# Nanobody variants against a Streptomyces antibiotic biosynthesis monooxygenase family protein

Target, an antibiotic biosynthesis monooxygenase family protein from Streptomyces: MALTRLITAAFDVDGPERQRSFTDAVIAAQPKEGGHPGAISAHFLHSADGGRVLLYTEWTSIEAHQEAAEAGHHDKGHEIFAATPGVRPTGGGRYHLHRSLPLPRP

Starting nanobody (VHH), numbered sequentially along the chain: EVQLVESGGGLVQAGESLRLSCAASGSISDYESMGWYRQPPGKQREGVAAIRDDGDLKYAESVKGRFAISKANAKNTVYLQMNSLRPEDTAVYYCKVVTIFFGYWGQGTQVTVSS

Predicted structure:
């Protein structure tokens, strides 16, 4: 599997219930059919302290992610934020994998 | 939450120019792409121009050479300069921005080009 590009988005949230309701709303807004052919996976993470969410997606290229966004695959943001007050975007990024290093076991 | 305000639409004669503006809340340097779409009377919304955060520009074939998209990061604003306007450019023009994860639309501004 080629994890050539990762797109991340991070959020501060008002507690564990908001972690759940926000990520559930984002999941519900994902395309059920007809996703972009360059979309590989999506991951929805809750921080252990209950105060943050990390979303990240894997794509075959940055261009594929941009194409999906331009086609409206991500256009539900207003509805999601309106339904989940207490969520604040804190940043995002684009990454490519430099190296994976399996660590020795004892 | 992103909020967008379009301005600069109006009624003009064929051959004239207009400049559309779209002011965004938040810093536009955080956006993946910003662009303009239009909906002509009785037709579906279509892409017009986009500028991506890497500086890449896209234009619909029907507007190449006549329209220019640009942005001013200090003003949180994206512009569409529309030159040599034609009656077929008549439409409601919408600003769209895409953050790293979500897309957002403006309410639209009417452009009418009379012969």
């Amino acid at each position: 599997m080629a994890l050539t590009r990762l797109i991340t988005a991070a959020f501060d949230v008002d507690g564990p219930e908001r972690q759940r309701s926000f990520t559930d709303a984002v999941i519900a807004a994902q395309p059920k059919e007809g996703g972009h052919p360059g979309a590989i996976s999506a991951h929805f993470l809750h921080s252990a302290d209950g105060g943050r969410v990390l979303l990240y997606t894997e794509w075959t290229s940055i261009e594929a992610h941009q194409e999906a966004a331009e086609a409206g695959h991500h256009d539900k943001g207003h509805e999601i934020f309106a339904a989940t007050p207490g969520v604040r975007p804190t940043g995002g990024g684009r990454y490519h994998l430099h190296r994976s290093l399996p660590l020795p076991r004892p | 939450e992103v909020q967008l305000v379009e301005s600069g639409g109006g009624l003009v004669q064929a051959g004239e120019s207009l400049r559309l503006s779209c002011a965004a809340s938040g810093s536009i340097s955080d956006y993946e792409s910003m662009g303009w779409y239009r909906q002509p009377p009785g037709k579906q919304r279509e892409g017009v121009a986009a500028i991506r955060d890497d500086g890449d520009l896209k234009y619909a074939e029907s507007v190449k050479g006549r329209f220019a998209i640009s942005k001013a990061n200090a003003k949180n604003t994206v512009y569409l300069q529309m030159n040599s306007l034609r009656p077929e450019d008549t439409a409601v023009y919408y600003c769209k921005v895409v953050t790293i994860f979500f897309g957002y639309w403006g309410q639209g501004t009417q452009v009418t080009v009379s012969s």

All structures and effects described here came from computational prediction, and binding was never measured.

## Variant 1: D54N/V98T

D54N removed a negative charge from the nanobody's CDR2, and V98T replaced a methyl group with a hydroxyl in CDR3. The starting design, which served as the first incumbent, could not be placed reliably on the target, so neither old residue had an identifiable partner.

The variant was predicted to bind about as well as the incumbent. Its placement was just as uncertain, and the mutations were not kept.

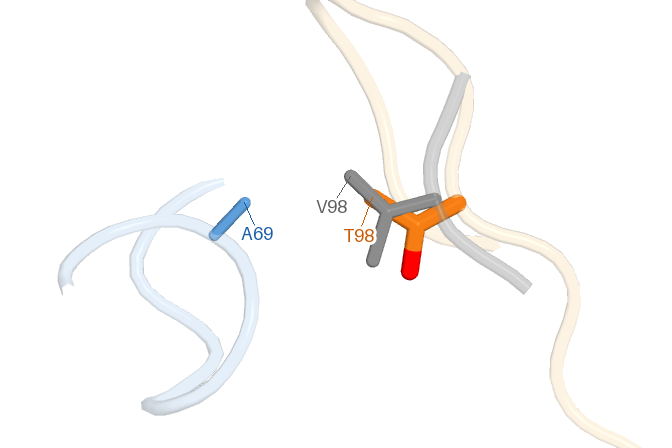
V98T near target A69, with the old side chain in gray, the new one in orange and target residues in blue, as in all close-ups. Each close-up shows one of several predicted models, with close polar atoms joined by dashes; only those that persist from model to model count as bonds in the text.

## Variant 2: Y104N

Y104N exchanged a large aromatic side chain in CDR3 for a small amide. The contacts of the tyrosine were unknown.

This mutation was expected to reduce affinity and was dropped. No dependable binding mode emerged, so the idea that the ring supplied useful surface rested on chemistry alone.

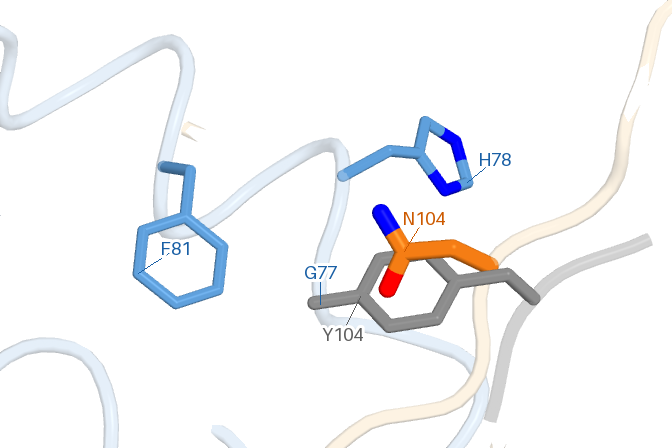
Y104N with target G77, H78 and F81.

## Variant 3: V98Q

V98Q put a longer, polar side chain in place of the CDR3 valine, which had no assignable contacts.

Predicted binding was essentially unchanged. Like threonine before it, glutamine left the complex unresolved, and the starting design remained the incumbent.

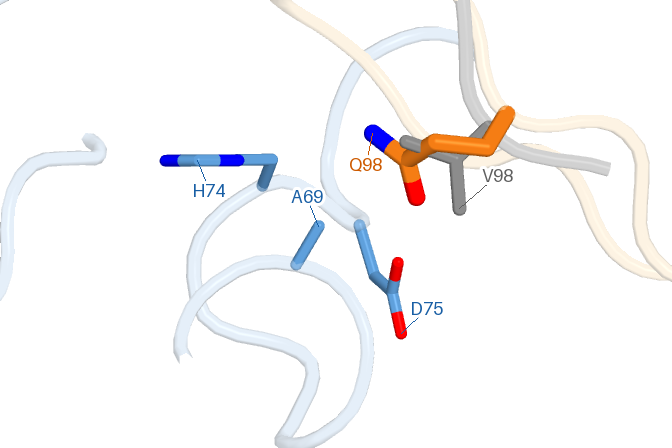
V98Q with target A69, H74 and D75.

## Variant 4: R52T/F102Q

R52T removed a long, positive side chain from CDR2, while F102Q replaced a CDR3 ring with an amide. Neither original residue had a known partner.

The variant was expected to be a weaker binder and was discarded. With two mutations and no trustworthy placement, the loss could not be traced to either the charge or the ring.

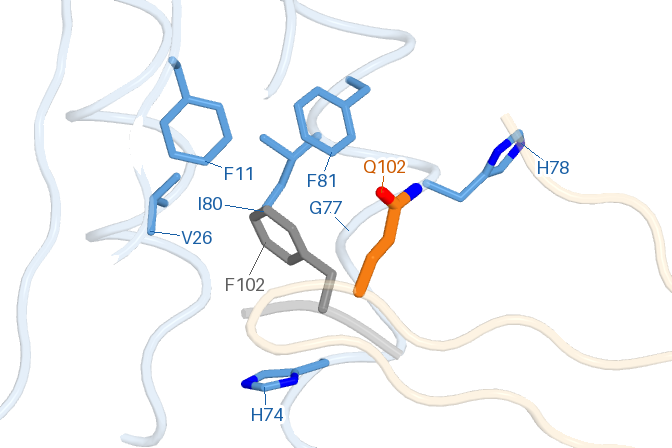
F102Q with target F11, V26, H74, G77, H78, I80 and F81.

## Variant 5: G103D

G103D added a negatively charged side chain to CDR3 at a glycine whose position on the target was undetermined.

It was predicted to weaken binding, so glycine stayed. The variant offered no reliable contacts to explain this. Glycine permits close approaches and backbone angles that suit other residues poorly, and either property might have mattered.

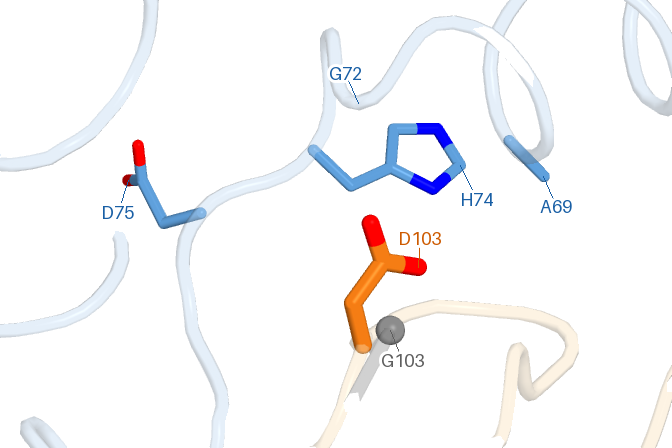
G103D with target A69, G72, H74 and D75.

## Variant 6: F102L

F102L kept this CDR3 position hydrophobic but removed its ring. What the phenylalanine touched was still unknown.

Affinity was expected to stay about the same, and the mutation was not adopted. Since neither design settled into a clear binding mode, the tie said little about whether leucine could replace phenylalanine in a formed interface.

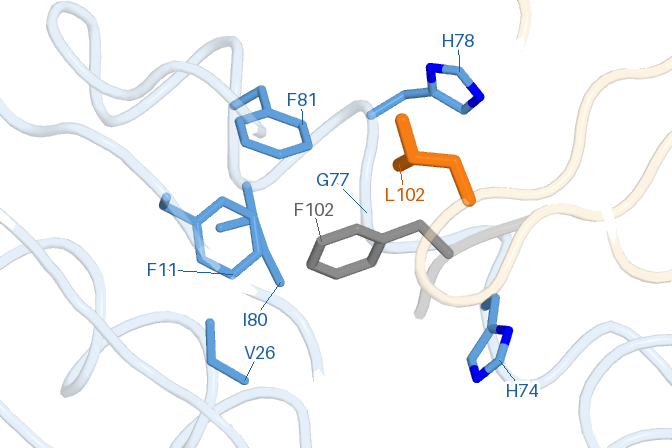
F102L with target F11, V26, H74, G77, H78, I80 and F81.

## Variant 7: Y104S

Y104S retained a hydroxyl on a much smaller side chain, replacing a CDR3 tyrosine that had no established contacts.

The variant was predicted to bind worse and was set aside. Its placement was also unresolved, but the agreement with Y104N suggested that a small polar group was a poor substitute for the ring.

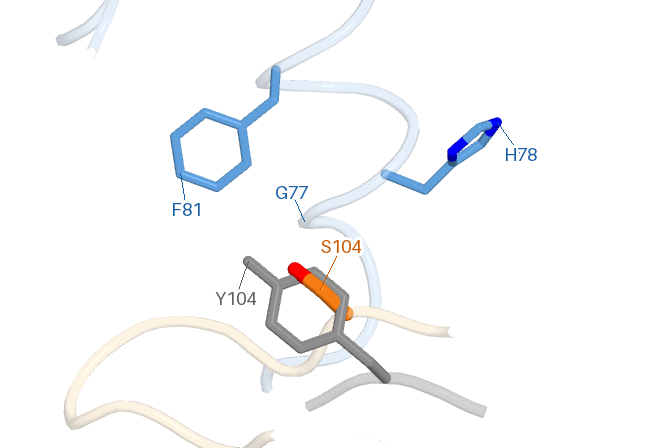
Y104S with target G77, H78 and F81.

## Variant 8: R52Y

R52Y traded the CDR2 arginine, whose partners were undefined, for an uncharged aromatic residue.

No appreciable change in binding was predicted. The nanobody still lacked a convincing position on the target, and arginine was retained.

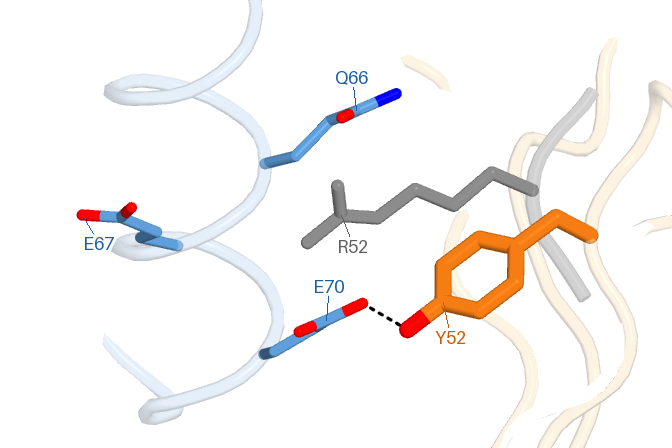
R52Y with target Q66, E67 and E70.

## Variant 9: S29L/I100T

S29L added hydrophobic bulk to CDR1, and I100T introduced a smaller, hydroxyl-bearing side chain into CDR3. Neither old residue could be matched to any part of the target.

Together they were expected to enhance affinity, and the variant became the incumbent. It also had a defined binding mode. Nanobody L29 lay against target strand residues T90 and G91. Nanobody T100 touched target I7, hydrogen-bonded through its side chain to the backbone of target T8, and used its own backbone to bond with target H65.

Threonine can satisfy an exposed backbone group on a strand, which the isoleucine side chain cannot, while leucine can cover the flat surface beside a glycine. Both were plausible contributions, but neither mutation was tested alone.

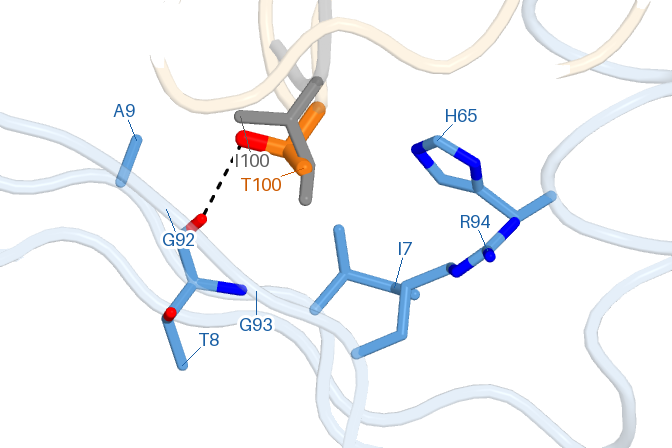
I100T with target I7, T8, A9, H65, G92, G93 and R94.

## Variant 10: R52K/F102I

R52K preserved the positive charge of a CDR2 residue that rested against target Q66 and hydrogen-bonded to it. F102I altered a CDR3 ring that sat among target F11, F22, G77 and F81.

The pair was predicted to weaken binding and was rejected. The defined binding mode disappeared. Lysine has fewer hydrogen-bonding options than arginine, and isoleucine may have filled the aromatic pocket poorly, but the two effects could not be separated. The earlier neutral results at these positions came from designs without a settled interface.

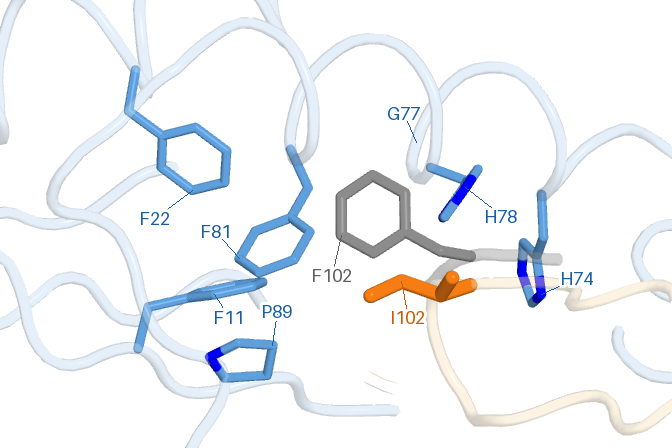
F102I with target F11, F22, H74, G77, H78, F81 and P89.

## Variant 11: T100L/Y104N

Both mutations fell in CDR3. T100L removed the threonine that contacted target I7 and formed hydrogen bonds with T8 and H65. Y104N removed the ring lying against target G77, H78 and F81.

This variant was expected to be a weaker binder, and it could no longer be positioned with confidence. Leucine lacks the hydroxyl needed for the T8 bond, and asparagine covers less helix surface than tyrosine. Y104N had already been unfavorable alone, so the result did not isolate the role of T100. Neither mutation was kept.

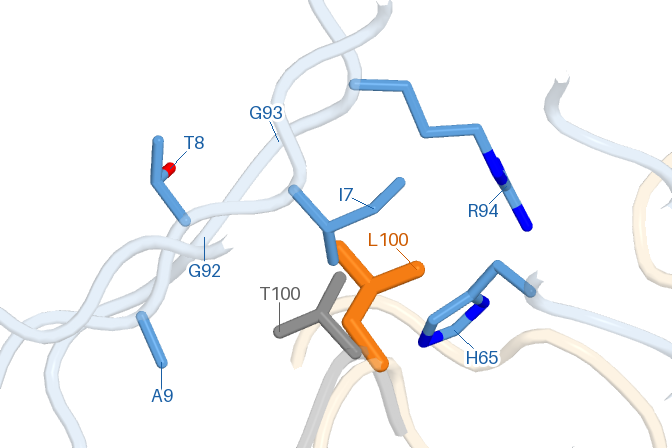
T100L with target I7, T8, A9, H65, G92, G93 and R94.

## Variant 12: L29F

L29F enlarged the CDR1 side chain that touched target T90 and G91.

Predicted affinity was about level with the incumbent's, and leucine stayed. The new ring reached target A9, F11, P89, G91 and G92. Nanobody I28 also met target P89 and T90, and nanobody S33 hydrogen-bonded to target E70. However, nanobody D30 lost touch with target G91 and G92, as did nanobody T100 with target I7. The ring seemed to redistribute contacts, with gains offset by losses.

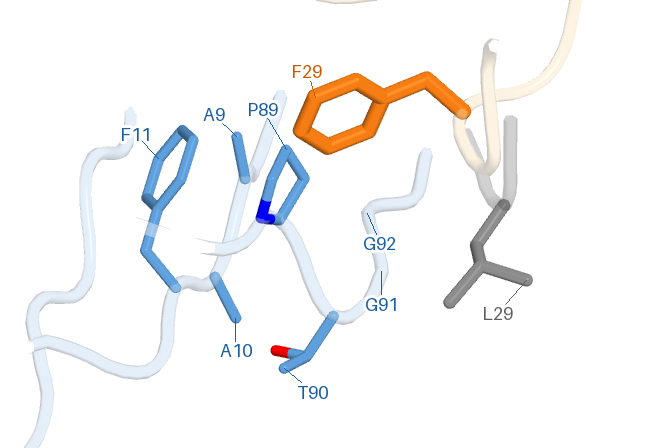
L29F with target A9, A10, F11, P89, T90, G91 and G92.

## Variant 13: D30N/K96Y

D30N neutralized a CDR1 residue lying over target G91 and G92. K96Y replaced a CDR3 lysine that formed a salt bridge with target D75 and a hydrogen bond to the backbone of target A69.

The variant was predicted to bind worse and was not carried forward. It had no reliable placement. Tyrosine cannot form the salt bridge, which made K96Y a plausible cause, although D30N may also have contributed.

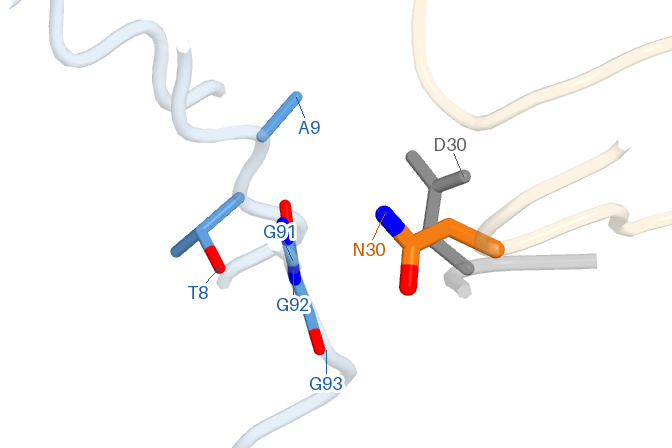
D30N with target T8, A9, G91, G92 and G93.

## Variant 14: E32I

E32I replaced an acidic CDR1 residue, hydrogen-bonded to target H65, with a branched hydrophobic one.

The mutation was predicted to strengthen binding and gave a new incumbent. I32 nestled against target Q66 and R94, and its backbone hydrogen-bonded to Q66. Nanobody V98 gained contact with target A69, while nanobody K96 lost its bond to that residue's backbone.

Glutamine and arginine have nonpolar stems beneath their polar tips. A compact hydrophobic side chain may have fitted against those stems better than the flexible, charged glutamate.

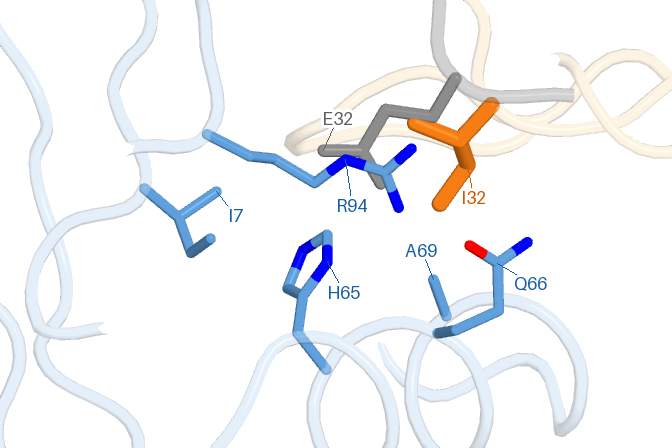
E32I with target I7, H65, Q66, A69 and R94.

## Variant 15: Y104M

Y104M substituted a flexible, hydrophobic chain for the CDR3 ring that covered target G77, H78 and F81.

Affinity was expected to fall, so the incumbent stood. Methionine made no lasting contact with the target, and nanobody E1 also lost contact with target F81. Taken with the asparagine and serine results, this suggested that the helix surface favored a flat ring and that hydrophobicity alone was insufficient.

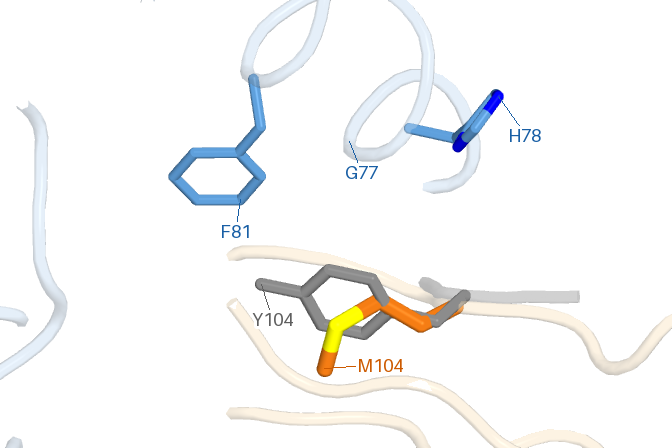
Y104M with target G77, H78 and F81.

## Variant 16: V98I

V98I added one carbon to the CDR3 side chain that touched target A69.

The variant was expected to be a stronger binder and took over as the incumbent. Isoleucine kept the A69 contact and extended to target E70, although nanobody E1 no longer touched target F81. The extra reach probably improved the fit against this helix. Threonine and glutamine had made no difference here, but both were tried before a binding mode had emerged.

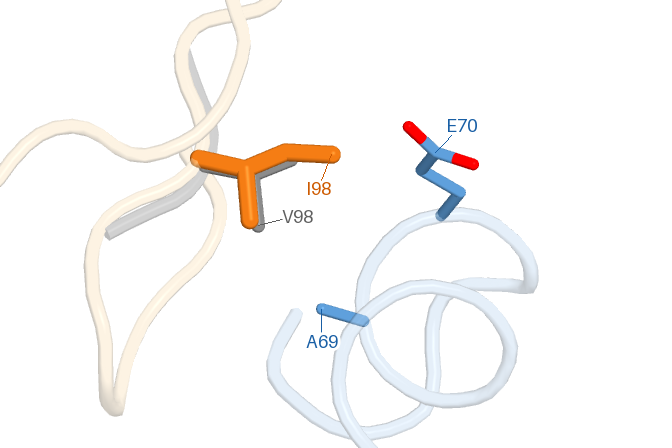
V98I with target A69 and E70.

## Variant 17: Y31I/Y104F

Y31I changed a CDR1 residue that had no persistent target contact. Y104F removed the hydroxyl from the CDR3 ring, which in this incumbent touched only target F81.

The combination was predicted to bind better and became the incumbent. I31 also stayed clear of the target, while F104 lay against target G77, H78 and F81. In CDR1, S27 and L29 gained contact with target P89, and D30 hydrogen-bonded to the backbone of target G92. Contacts between nanobody L29 and target G91, and between nanobody T100 and target G93, were lost.

Phenylalanine may have sat more closely on the helix, and I31 may have reshaped CDR1 indirectly. Neither could be credited alone.

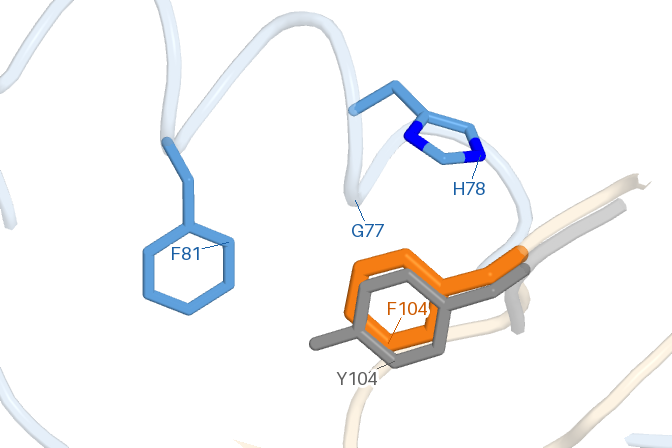
Y104F with target G77, H78 and F81.

## Variant 18: I32Y/F104Y

I32Y placed a large ring at the CDR1 position that touched target R94 and bonded through its backbone to target Q66. F104Y restored the hydroxyl to the CDR3 ring on target G77, H78 and F81.

This variant was predicted to bind far worse and was discarded. Y32 touched target H65 and R94 but lacked the Q66 bond, and Y104 lost target H78. Although nanobody K96 regained its bond to the target A69 backbone, nanobody F101 came away from target I7, T8 and Y56.

A bulky residue at position 32 may have pushed CDR3 off the target's strands. Tyrosine at 104 had been compatible with earlier incumbents, but its share of the loss remained unknown.

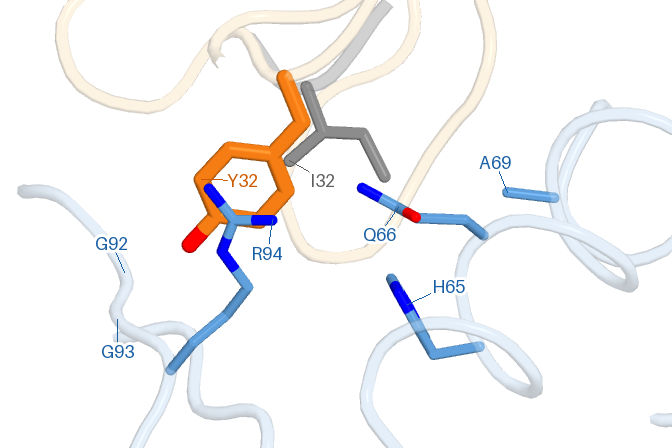
I32Y with target H65, Q66, A69, G92, G93 and R94.

## Variant 19: I32L

I32L kept the size and hydrophobicity of the CDR1 side chain but moved its branch point outward. The isoleucine touched target R94 and made a backbone hydrogen bond to target Q66.

The mutation was expected to reduce affinity and was not kept. Leucine still touched R94, but the Q66 bond disappeared, as did the bond from nanobody T100 to the target T8 backbone. Shape therefore seemed to matter here, perhaps because branching close to the backbone helped hold CDR1 and the neighboring CDR3 in position.

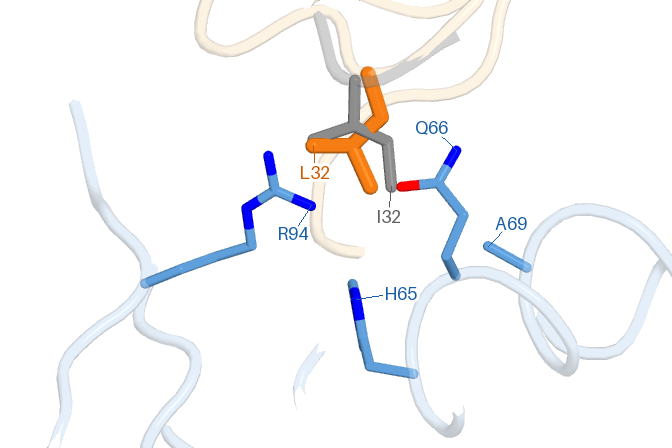
I32L with target H65, Q66, A69 and R94.

## The final design

The best design overall was variant 17, which carried S29L/Y31I/E32I/V98I/I100T/Y104F. It was predicted to bind far better than the starting nanobody, with moderate confidence in the modelled interface.

Final sequence: EVQLVESGGGLVQAGESLRLSCAASGSILDIISMGWYRQPPGKQREGVAAIRDDGDLKYAESVKGRFAISKANAKNTVYLQMNSLRPEDTAVYYCKVITTFFGFWGQGTQVTVSS

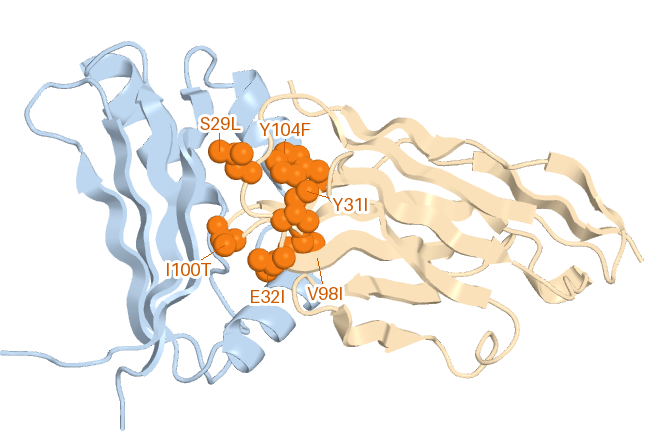
The whole final complex, with the target in pale blue, the nanobody in pale orange and side chains that differ from the start as orange spheres.

## What the predictions favored against this target

CDR3 carried the core of the interface, and the predictions favored aromatic residues there. F101, which was never mutated, lay against target I7, T8, A9, L55, Y56 and T57. F102 occupied the pocket formed by target F11, F22, V26, G77, I80 and F81, and F104 covered target G77, H78 and F81. Between these two rings, G103 made backbone hydrogen bonds with the backbone of target H74 and G77. The preferred designs also had a small hydrogen-bonding threonine at 100, facing the target T8 backbone, and isoleucine at 98, against target A69 and E70.

In CDR1, the predictions favored a hydrophobic residue at 29 beside target P89 and T90, where phenylalanine offered no advantage over leucine. D30 bonded to the target G92 backbone, and position 32, next to target Q66 and R94, did best with isoleucine specifically.

Complementary charges surrounded this core. Nanobody R52 paired with target E63 and E70, nanobody D53 with target R94, and nanobody K96 with target D75. The framework residue W105 added hydrogen bonds to target D75 and H78.

The clearest substitutions to avoid were asparagine, serine or methionine at 104, aspartate at 103 and leucine at 32, each predicted to weaken binding on its own. Tyrosine at 32 and replacements of D30, R52, K96, T100 or F102 were disfavored only in pairs, so the case against each of those was less certain.